The target is elongation factor 1-beta from a Candidatus Woesearchaeota archaeon.

Target sequence: MAGIIITFKVVLESPEVDFEAVKDKVISAIEGYDCDIGNATIEEVAYGIKAIKIIFLMDEKKGGTENLEEKLKEIEGVSSVEVLDVRRAVG

Starting binder sequence: SHELMQVAKKMSFEEARRVVLRIYAEAVPYADEATRIFYDAYAEKAIKAKSKEEALEIFRRLLERLPGFYEHARKYLYENYIN

Here is the predicted structure of the unmutated complex.
């Protein structure tokens, strides 16, 4: 059995959004989905809009990420969730 | 992995933690860059673990999610604990 390494880009709604508060909620939601966080970094998108780039490890048996994506989109301050990468753990 | 977890459950806290870290050290050189992020994260958690229950949960996640760890764990436990 292997884990799946997933990278999300979570775009925030405006420059005024409290990045740290949203990041904490995003991390909590992913961990609550029985996933492990690898790292989470800030990216500038445009015009002060920020995104959280987060890589996490999920059990292959959980299938897809659609339910998690929907949950993250419900967090206040989140504009969109994009799946940047999906790959199997190697080694 | 259920079999390997049963072996680990018989260990003391300190033994379980040492075994996790030993297997990590043997397995991590074969992991790709993305996967190593998680090996290192789990190793840090094992170093900081305060109970056998924490060490066993880390071992379970490593076995279930990191195939290189599973293969090295199977070899190590067979050679040293199962016979």
């Amino acid at each position: 059995m292997a884990g799946i390494i997933i990278t999300f880009k979570v775009v925030l709604e405006s420059p005024e959004v409290d990045f740290e508060a949203v990041k904490d909620k995003v991390i909590s939601a992913i961990e609550g989905y029985d996933c492990d966080i690898g790292n989470a970094t800030i990216e500038e998108v445009a015009y002060g809009i920020k995104a959280i780039k987060i890589i996490f490890l999920m059990d292959e048996k959980k299938g897809g990420t659609e339910n998690l994506e929907e949950k993250l989109k419900e967090i206040e301050g989140v504009s969109s969730v994009e799946v940047l990468d999906v790959r199997r753990a190697v080694g | 992995s259920h079999e390997l977890m049963q072996v680990a459950k018989k260990m003391s806290f300190e033994e379980a933690r040492r075994v996790v870290l030993r297997i990590y050290a043997e397995a991590v050189p074969y992991a790709d860059e993305a996967t190593r992020i998680f090996y290192d994260a789990y190793a840090e958690k094992a170093i900081k673990a305060k109970s056998k229950e924490e060490a066993l949960e880390i071992f379970r996640r490593l076995l279930e999610r990191l195939p290189g760890f599973y293969e090295h764990a199977r070899k190590y436990l067979y050679e040293n604990y199962i016979n």

All structures here are computed, and every change in binding is a model's prediction about the interface, not a measurement.

## Trial 1: V20I+E57D

What happens when the starting binder takes V20I in helix 2 and E57D in helix 4? Predicted binding is stronger, and this variant becomes the current lead. Neither position keeps steady contact with the target before or after, so the contacts explain neither the gain nor which substitution supplies it.

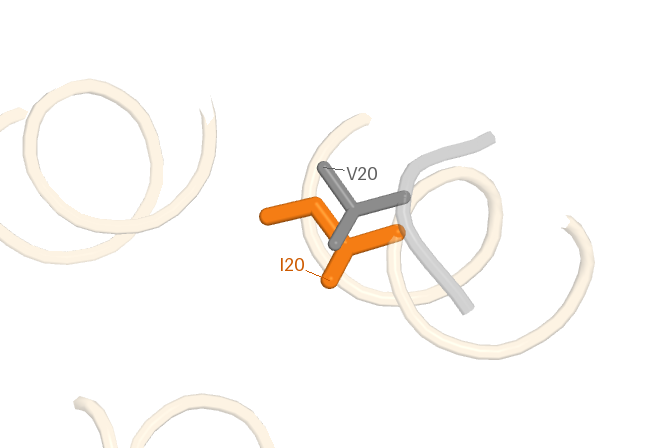
V20I has no target residue near enough to draw; close-ups show old side chains in gray, new ones in orange and target residues in blue. The close-ups each come from a single predicted structure, whose polar contacts are dashed; the text counts only contacts that most of the models share.

## Trial 2: R61E

How does reversing a charge in helix 4 with R61E fare? It falls far behind the current lead in the prediction. The arginine forms salt bridges with the target's D34 and D36, while the glutamate makes no steady contact, probably repelled by those acids. Contacts also shift around the target's tail, where binder D32 loses its backbone hydrogen bond to V90.

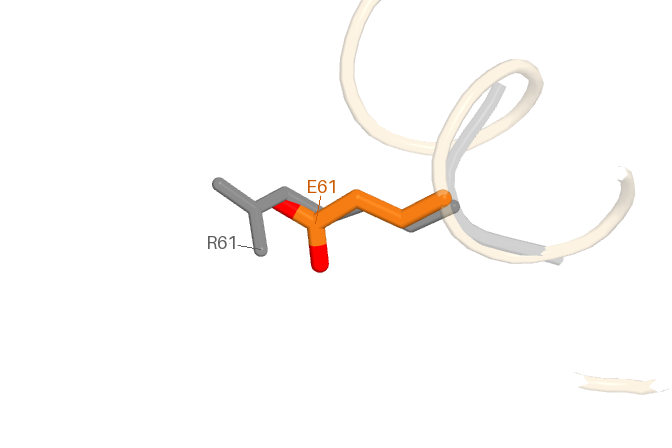
R61E, with the old binder laid onto the new pose and no target residue near enough to draw.

## Trial 3: R61M

What about an uncharged side chain, with R61M? Predicted binding is much weaker. Methionine only grazes the target's D36, both salt bridges vanish, and binder R65 loses its own bridge to target D34. Length and flexibility apparently cannot replace the positive charge.

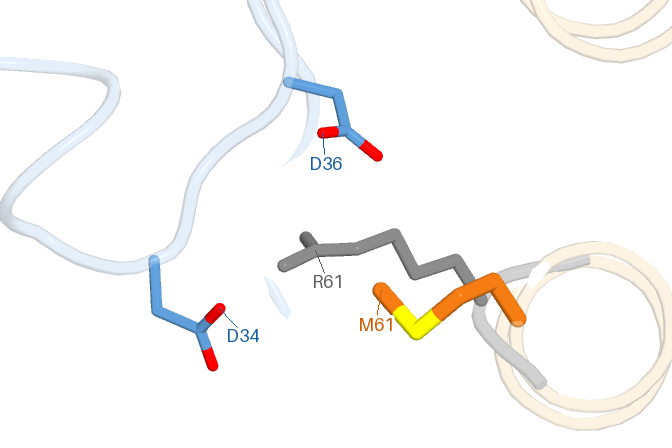
R61M beside the target's D34 and D36.

## Trial 4: Y39F

What does removing a hydroxyl from helix 3 with Y39F do? It is predicted to be damaging. Both rings rest against the target's G91, so packing does not explain the loss. In the starting design, though, the tyrosine also hydrogen-bonds to that residue's backbone, which a phenylalanine side chain cannot do.

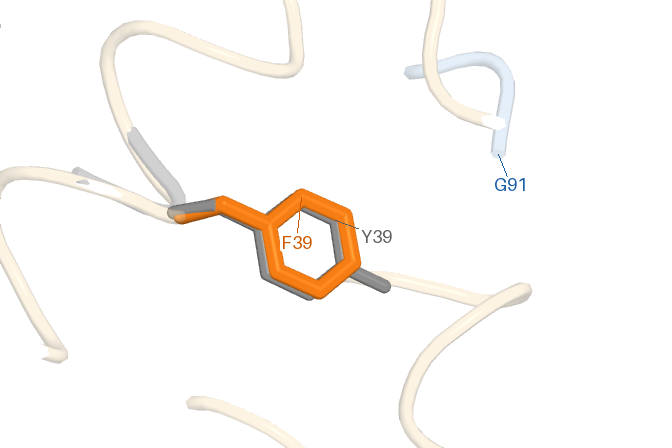
Y39F beside the target's G91.

## Trial 5: F38Y+P67T

How does the binder respond to F38Y in helix 3 and P67T in helix 5? It comes out far behind in the prediction. F38 lies across a largely hydrophobic patch of target strands: I5, I37, G38, I55, F56 and L57. Tyrosine loses I37 and I55 and touches D36, whose salt bridges to binder K45 and R61 disappear.

Meanwhile, position 67 trades contact with target A2 for a hydrogen bond to the backbone of M1. A hydroxyl may suit the greasy patch poorly, but either substitution could be responsible.

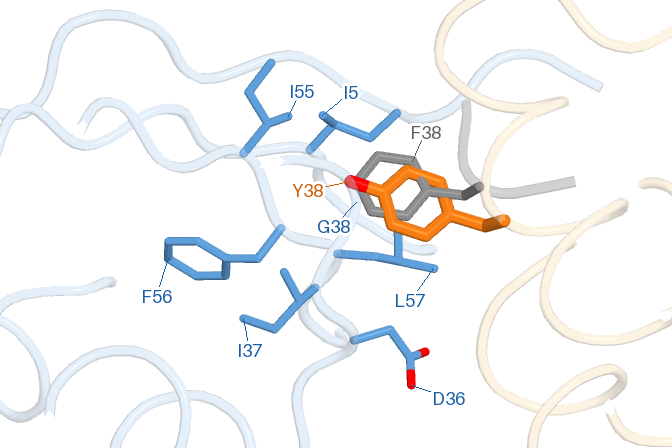
F38Y among the target's I5, D36, I37, G38, I55, F56 and L57.

## Trial 6: A31L

What follows from enlarging a loop residue with A31L? Predicted binding drops sharply. Leucine touches the target's G91 just as alanine does, but contacts rearrange elsewhere: binder T35 leaves target A89, Y42 leaves L57, and K45 loses its salt bridge to D36. The extra bulk probably nudges the binder out of position.

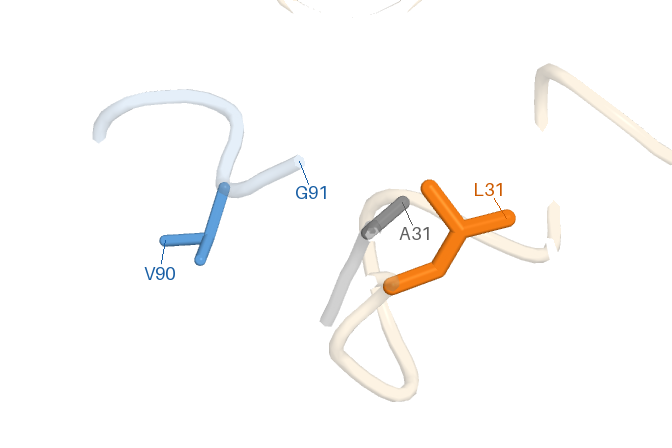
A31L near the target's V90 and G91.

## Trial 7: L62M

Does L62M in helix 4 make a difference? It is predicted to be advantageous and joins V20I+E57D in the current lead. Neither side chain steadily touches the target. An effect on the neighboring binder residue R61 is conceivable, but the contacts offer no explanation.

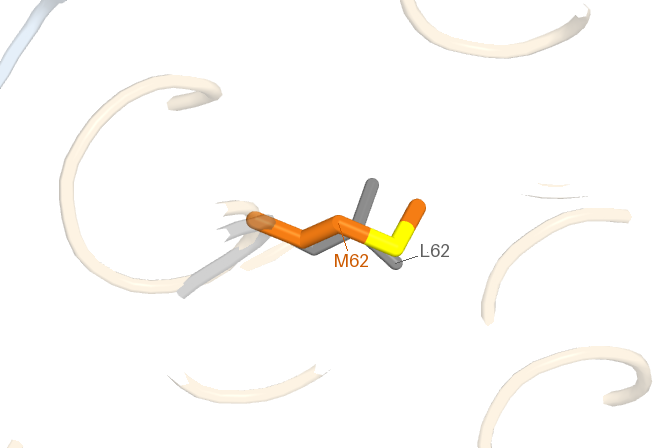
L62M, with no target residue near enough to draw.

## Trial 8: Y42N+R61A

Where does pairing Y42N in helix 3 with R61A leave the binder? Predicted binding is far weaker. Asparagine preserves the tyrosine's hydrogen bond to target D36 but loses the ring's packing against D36 and L57. Alanine gives up both of the arginine's salt bridges. Since replacing R61 alone is already costly, the value of the ring remains uncertain.

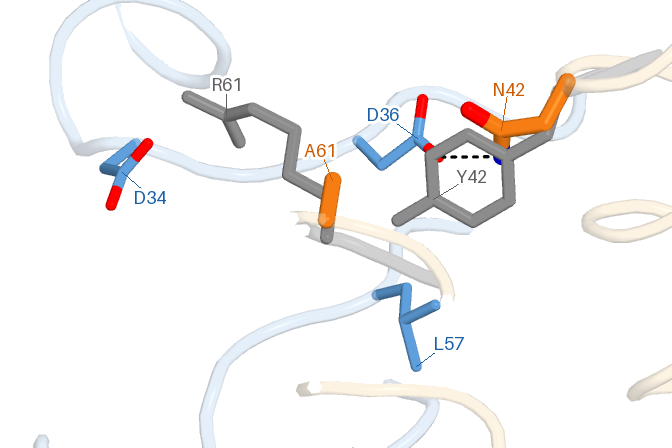
Y42N+R61A beside the target's D34, D36 and L57.

## Trial 9: I37R

What is the effect of putting a charge into helix 3 with I37R? The variant comes out behind in the prediction. Isoleucine sits against the target's G38, whereas arginine only brushes G38 and N39, and binder F38 loses touch with target I37. Glycine leaves a flat stretch of strand that a compact hydrophobic side chain probably covers better.

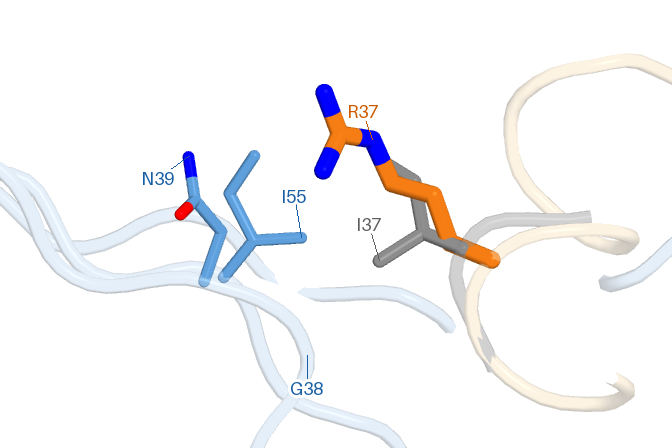
I37R near the target's G38, N39 and I55.

## Trial 10: H72F

How does H72F in helix 5 turn out? It is predicted to be tolerated, with binding about unchanged, and is not carried forward. Neither ring makes steady contact with the target, which fits the neutral result.

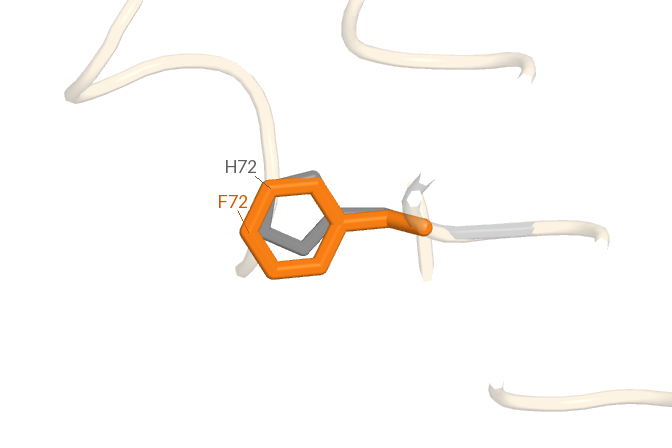
H72F, with no target residue near enough to draw.

## Trial 11: R65L+L66V

What comes of R65L in helix 4 together with L66V in the following loop? Predicted binding is weaker. Leucine keeps the backbone hydrogen bond to target G3 and touches G3, L57 and D59. It loses the arginine's salt bridges to D34 and D36 and its hydrogen bond to the D34 backbone. Position 66 meets the target only lightly in either form, so the lost charge is the likelier cause, though it is not isolated.

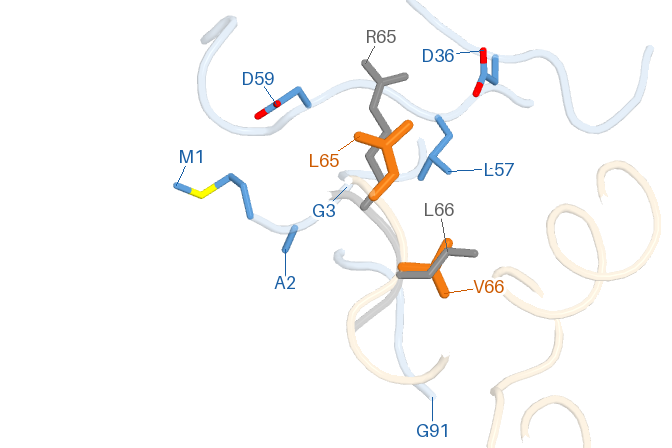
R65L+L66V near the target's G3, D36, L57, D59 and G91.

## Trial 12: I37F

How does an aromatic ring do at binder position 37, with I37F? It is predicted to be very damaging. Phenylalanine keeps the contact with target G38 and adds one with N39, so the contacts do not account for the drop. The ring may simply fit this surface less well than the smaller isoleucine.

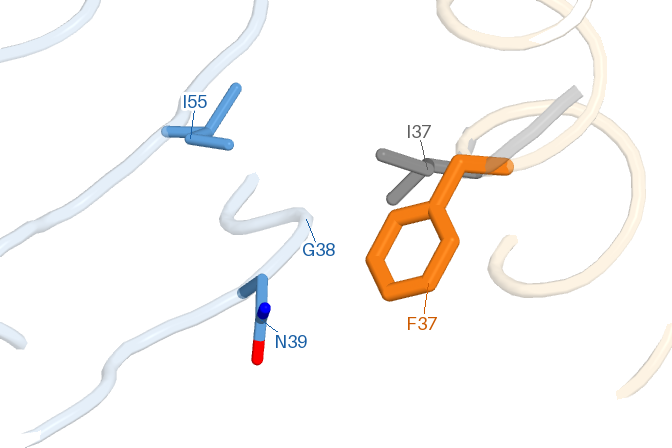
I37F near the target's G38, N39 and I55.

## Trial 13: I37P

And I37P at the same position? It lands far behind the current lead in the prediction. Proline hardly reaches target G38, binder D32 and T35 lose their hydrogen bonds to the backbone of target V90, and binder A31 leaves G91. Proline may distort helix 3 and so disturb the nearby hold on the target's tail.

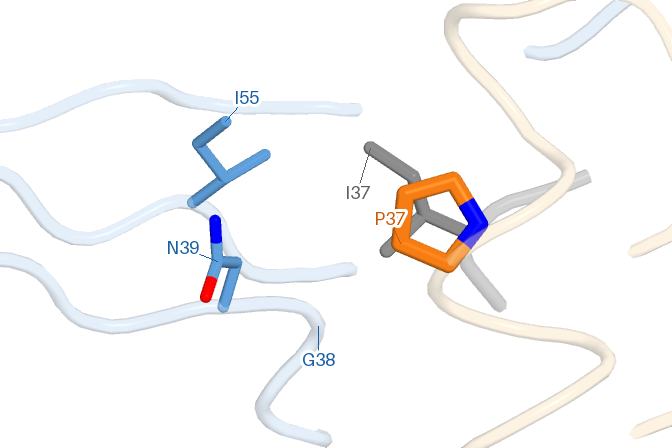
I37P near the target's G38, N39 and I55.

## Trial 14: R61Y

What does the prediction make of R61Y? Binding is predicted to be much weaker. Tyrosine hydrogen-bonds to target D34 and leans against D36, but the arginine's salt bridges are gone, as is the one from binder R65 to D36. Like the other replacements here, it suggests that the acidic pair needs a positive partner.

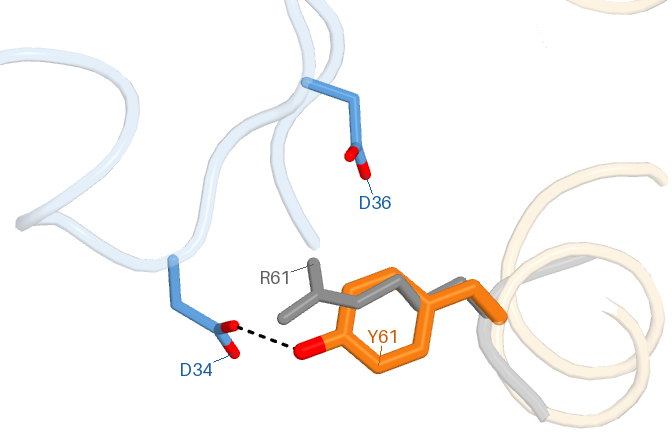
R61Y beside the target's D34 and D36.

## Trial 15: Y39F+F69T

What if Y39F is combined with F69T in helix 5? Predicted binding falls steeply. Position 39 loses both its hydrogen bond and its packing with target G91, and position 69 loses its faint contact there. Binder A31 and G68 also let go of G91. The drop exceeds that for Y39F alone on an earlier lead, hinting that F69 helps support this pocket.

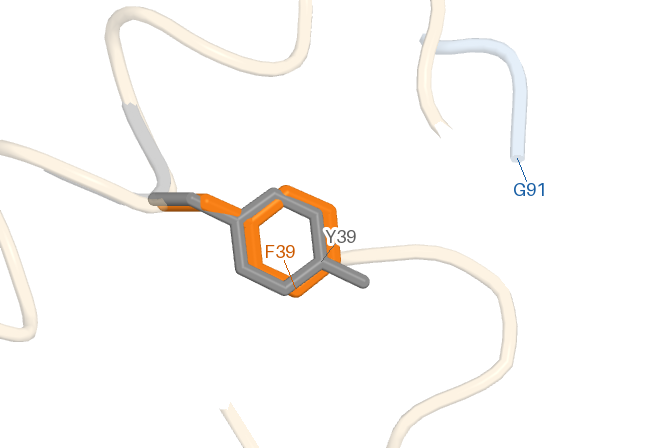
Y39F near the target's G91.

## Trial 16: T35S+R65Y

How do T35S in helix 3 and R65Y perform together? They are predicted to be strongly damaging. Threonine nestles against target A89 and V90 and hydrogen-bonds to the V90 backbone. Serine, one methyl group smaller, engages G91 instead, and binder D32 shifts its hydrogen bond the same way, suggesting that the tail has slipped.

Tyrosine at 65 keeps the backbone bond to target G3 but forfeits the salt bridges to D34 and D36. Either change could explain the loss.

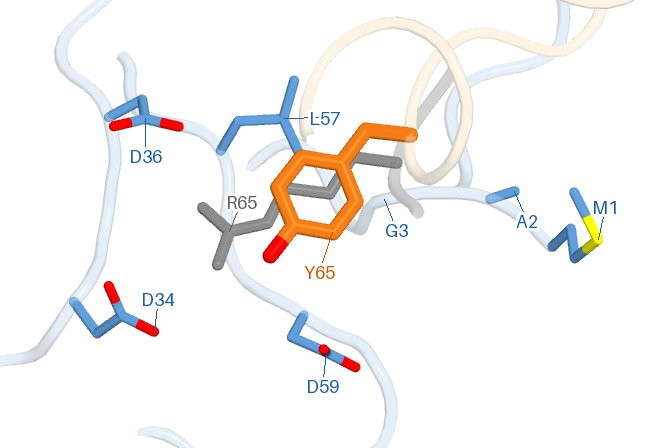
R65Y near the target's G3, D34, D36, L57 and D59.

## Trial 17: V28R

What does V28R in helix 2 bring? The variant comes out ahead in the prediction and becomes the current lead, keeping V20I+E57D+L62M. Neither valine nor arginine holds a steady contact with the target, so the gain has no visible source at the interface.

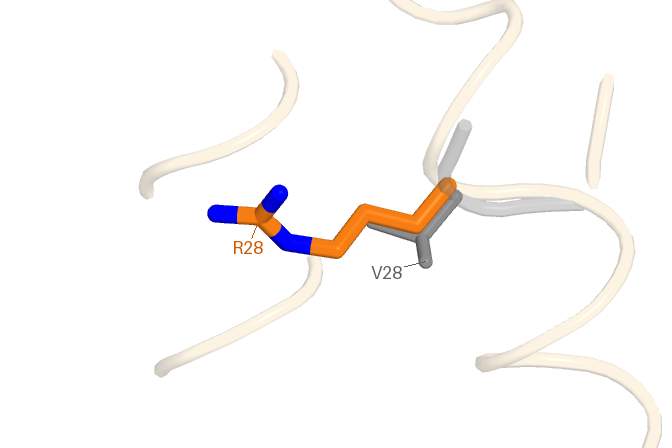
V28R, with no target residue near enough to draw.

## Trial 18: T35N+L66N

How does the binder fare with two asparagines, T35N+L66N? Predicted binding is much weaker. N35 only skims target A89 and V90 and lacks the threonine's hydrogen bond, while N66 retains just a light touch on target L57. Binder A31 and D32 lose their hold on the tail too. This points toward position 35, although the two effects cannot be separated.

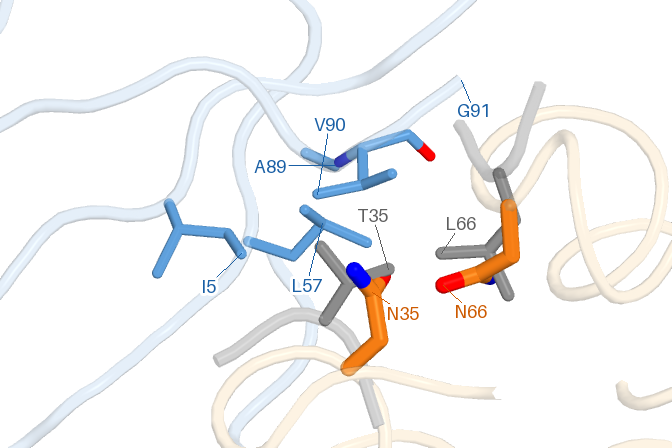
T35N+L66N near the target's I5, L57, A89, V90 and G91.

## What the predictions favor

The best design overall carries V20I+V28R+E57D+L62M, and its predicted binding is far stronger than the starting binder's, with a confidently modelled interface.

Final binder sequence: SHELMQVAKKMSFEEARRVILRIYAEARPYADEATRIFYDAYAEKAIKAKSKEEALDIFRRMLERLPGFYEHARKYLYENYIN

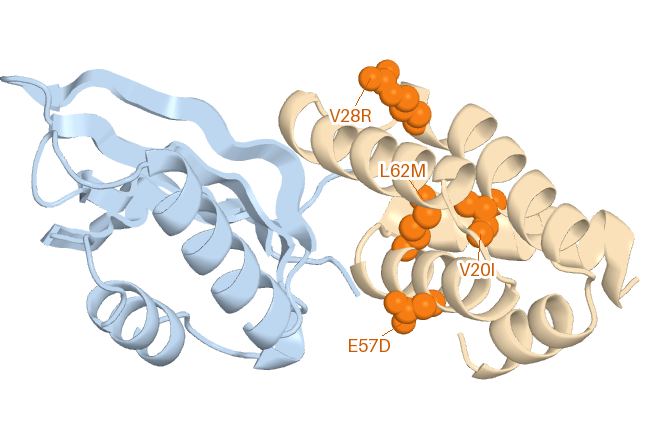
The final complex, with the target in pale blue, the binder in pale orange and side chains that differ from the start as orange spheres.

All the retained substitutions lie at positions without steady target contact. The predictions favor exploring such positions while preserving three parts of the interface.

The target's acidic D34 and D36 call for positive charge. Arginine at binder position 61 has the clearest support, since acidic, hydrophobic and aromatic replacements all lose heavily in the prediction. R65 and the hydrogen-bonding ring of Y42 serve the same patch, though both are changed only in pairs.

The target's strand surface, around I5, G38, I55 and L57, appears to favor closely fitting hydrophobic groups. That means phenylalanine at binder position 38, again tested only in a pair, and isoleucine at 37, where arginine, phenylalanine and proline all weaken predicted binding.

The target's tail, A89 to G91, is held by hydrogen bonds from the binder's T35 and Y39 side chains and its D32 and G68 backbone, with little apparent room beside A31. Here the predictions favor keeping threonine at 35, and avoiding both extra bulk at 31 and loss of the tyrosine hydroxyl at 39.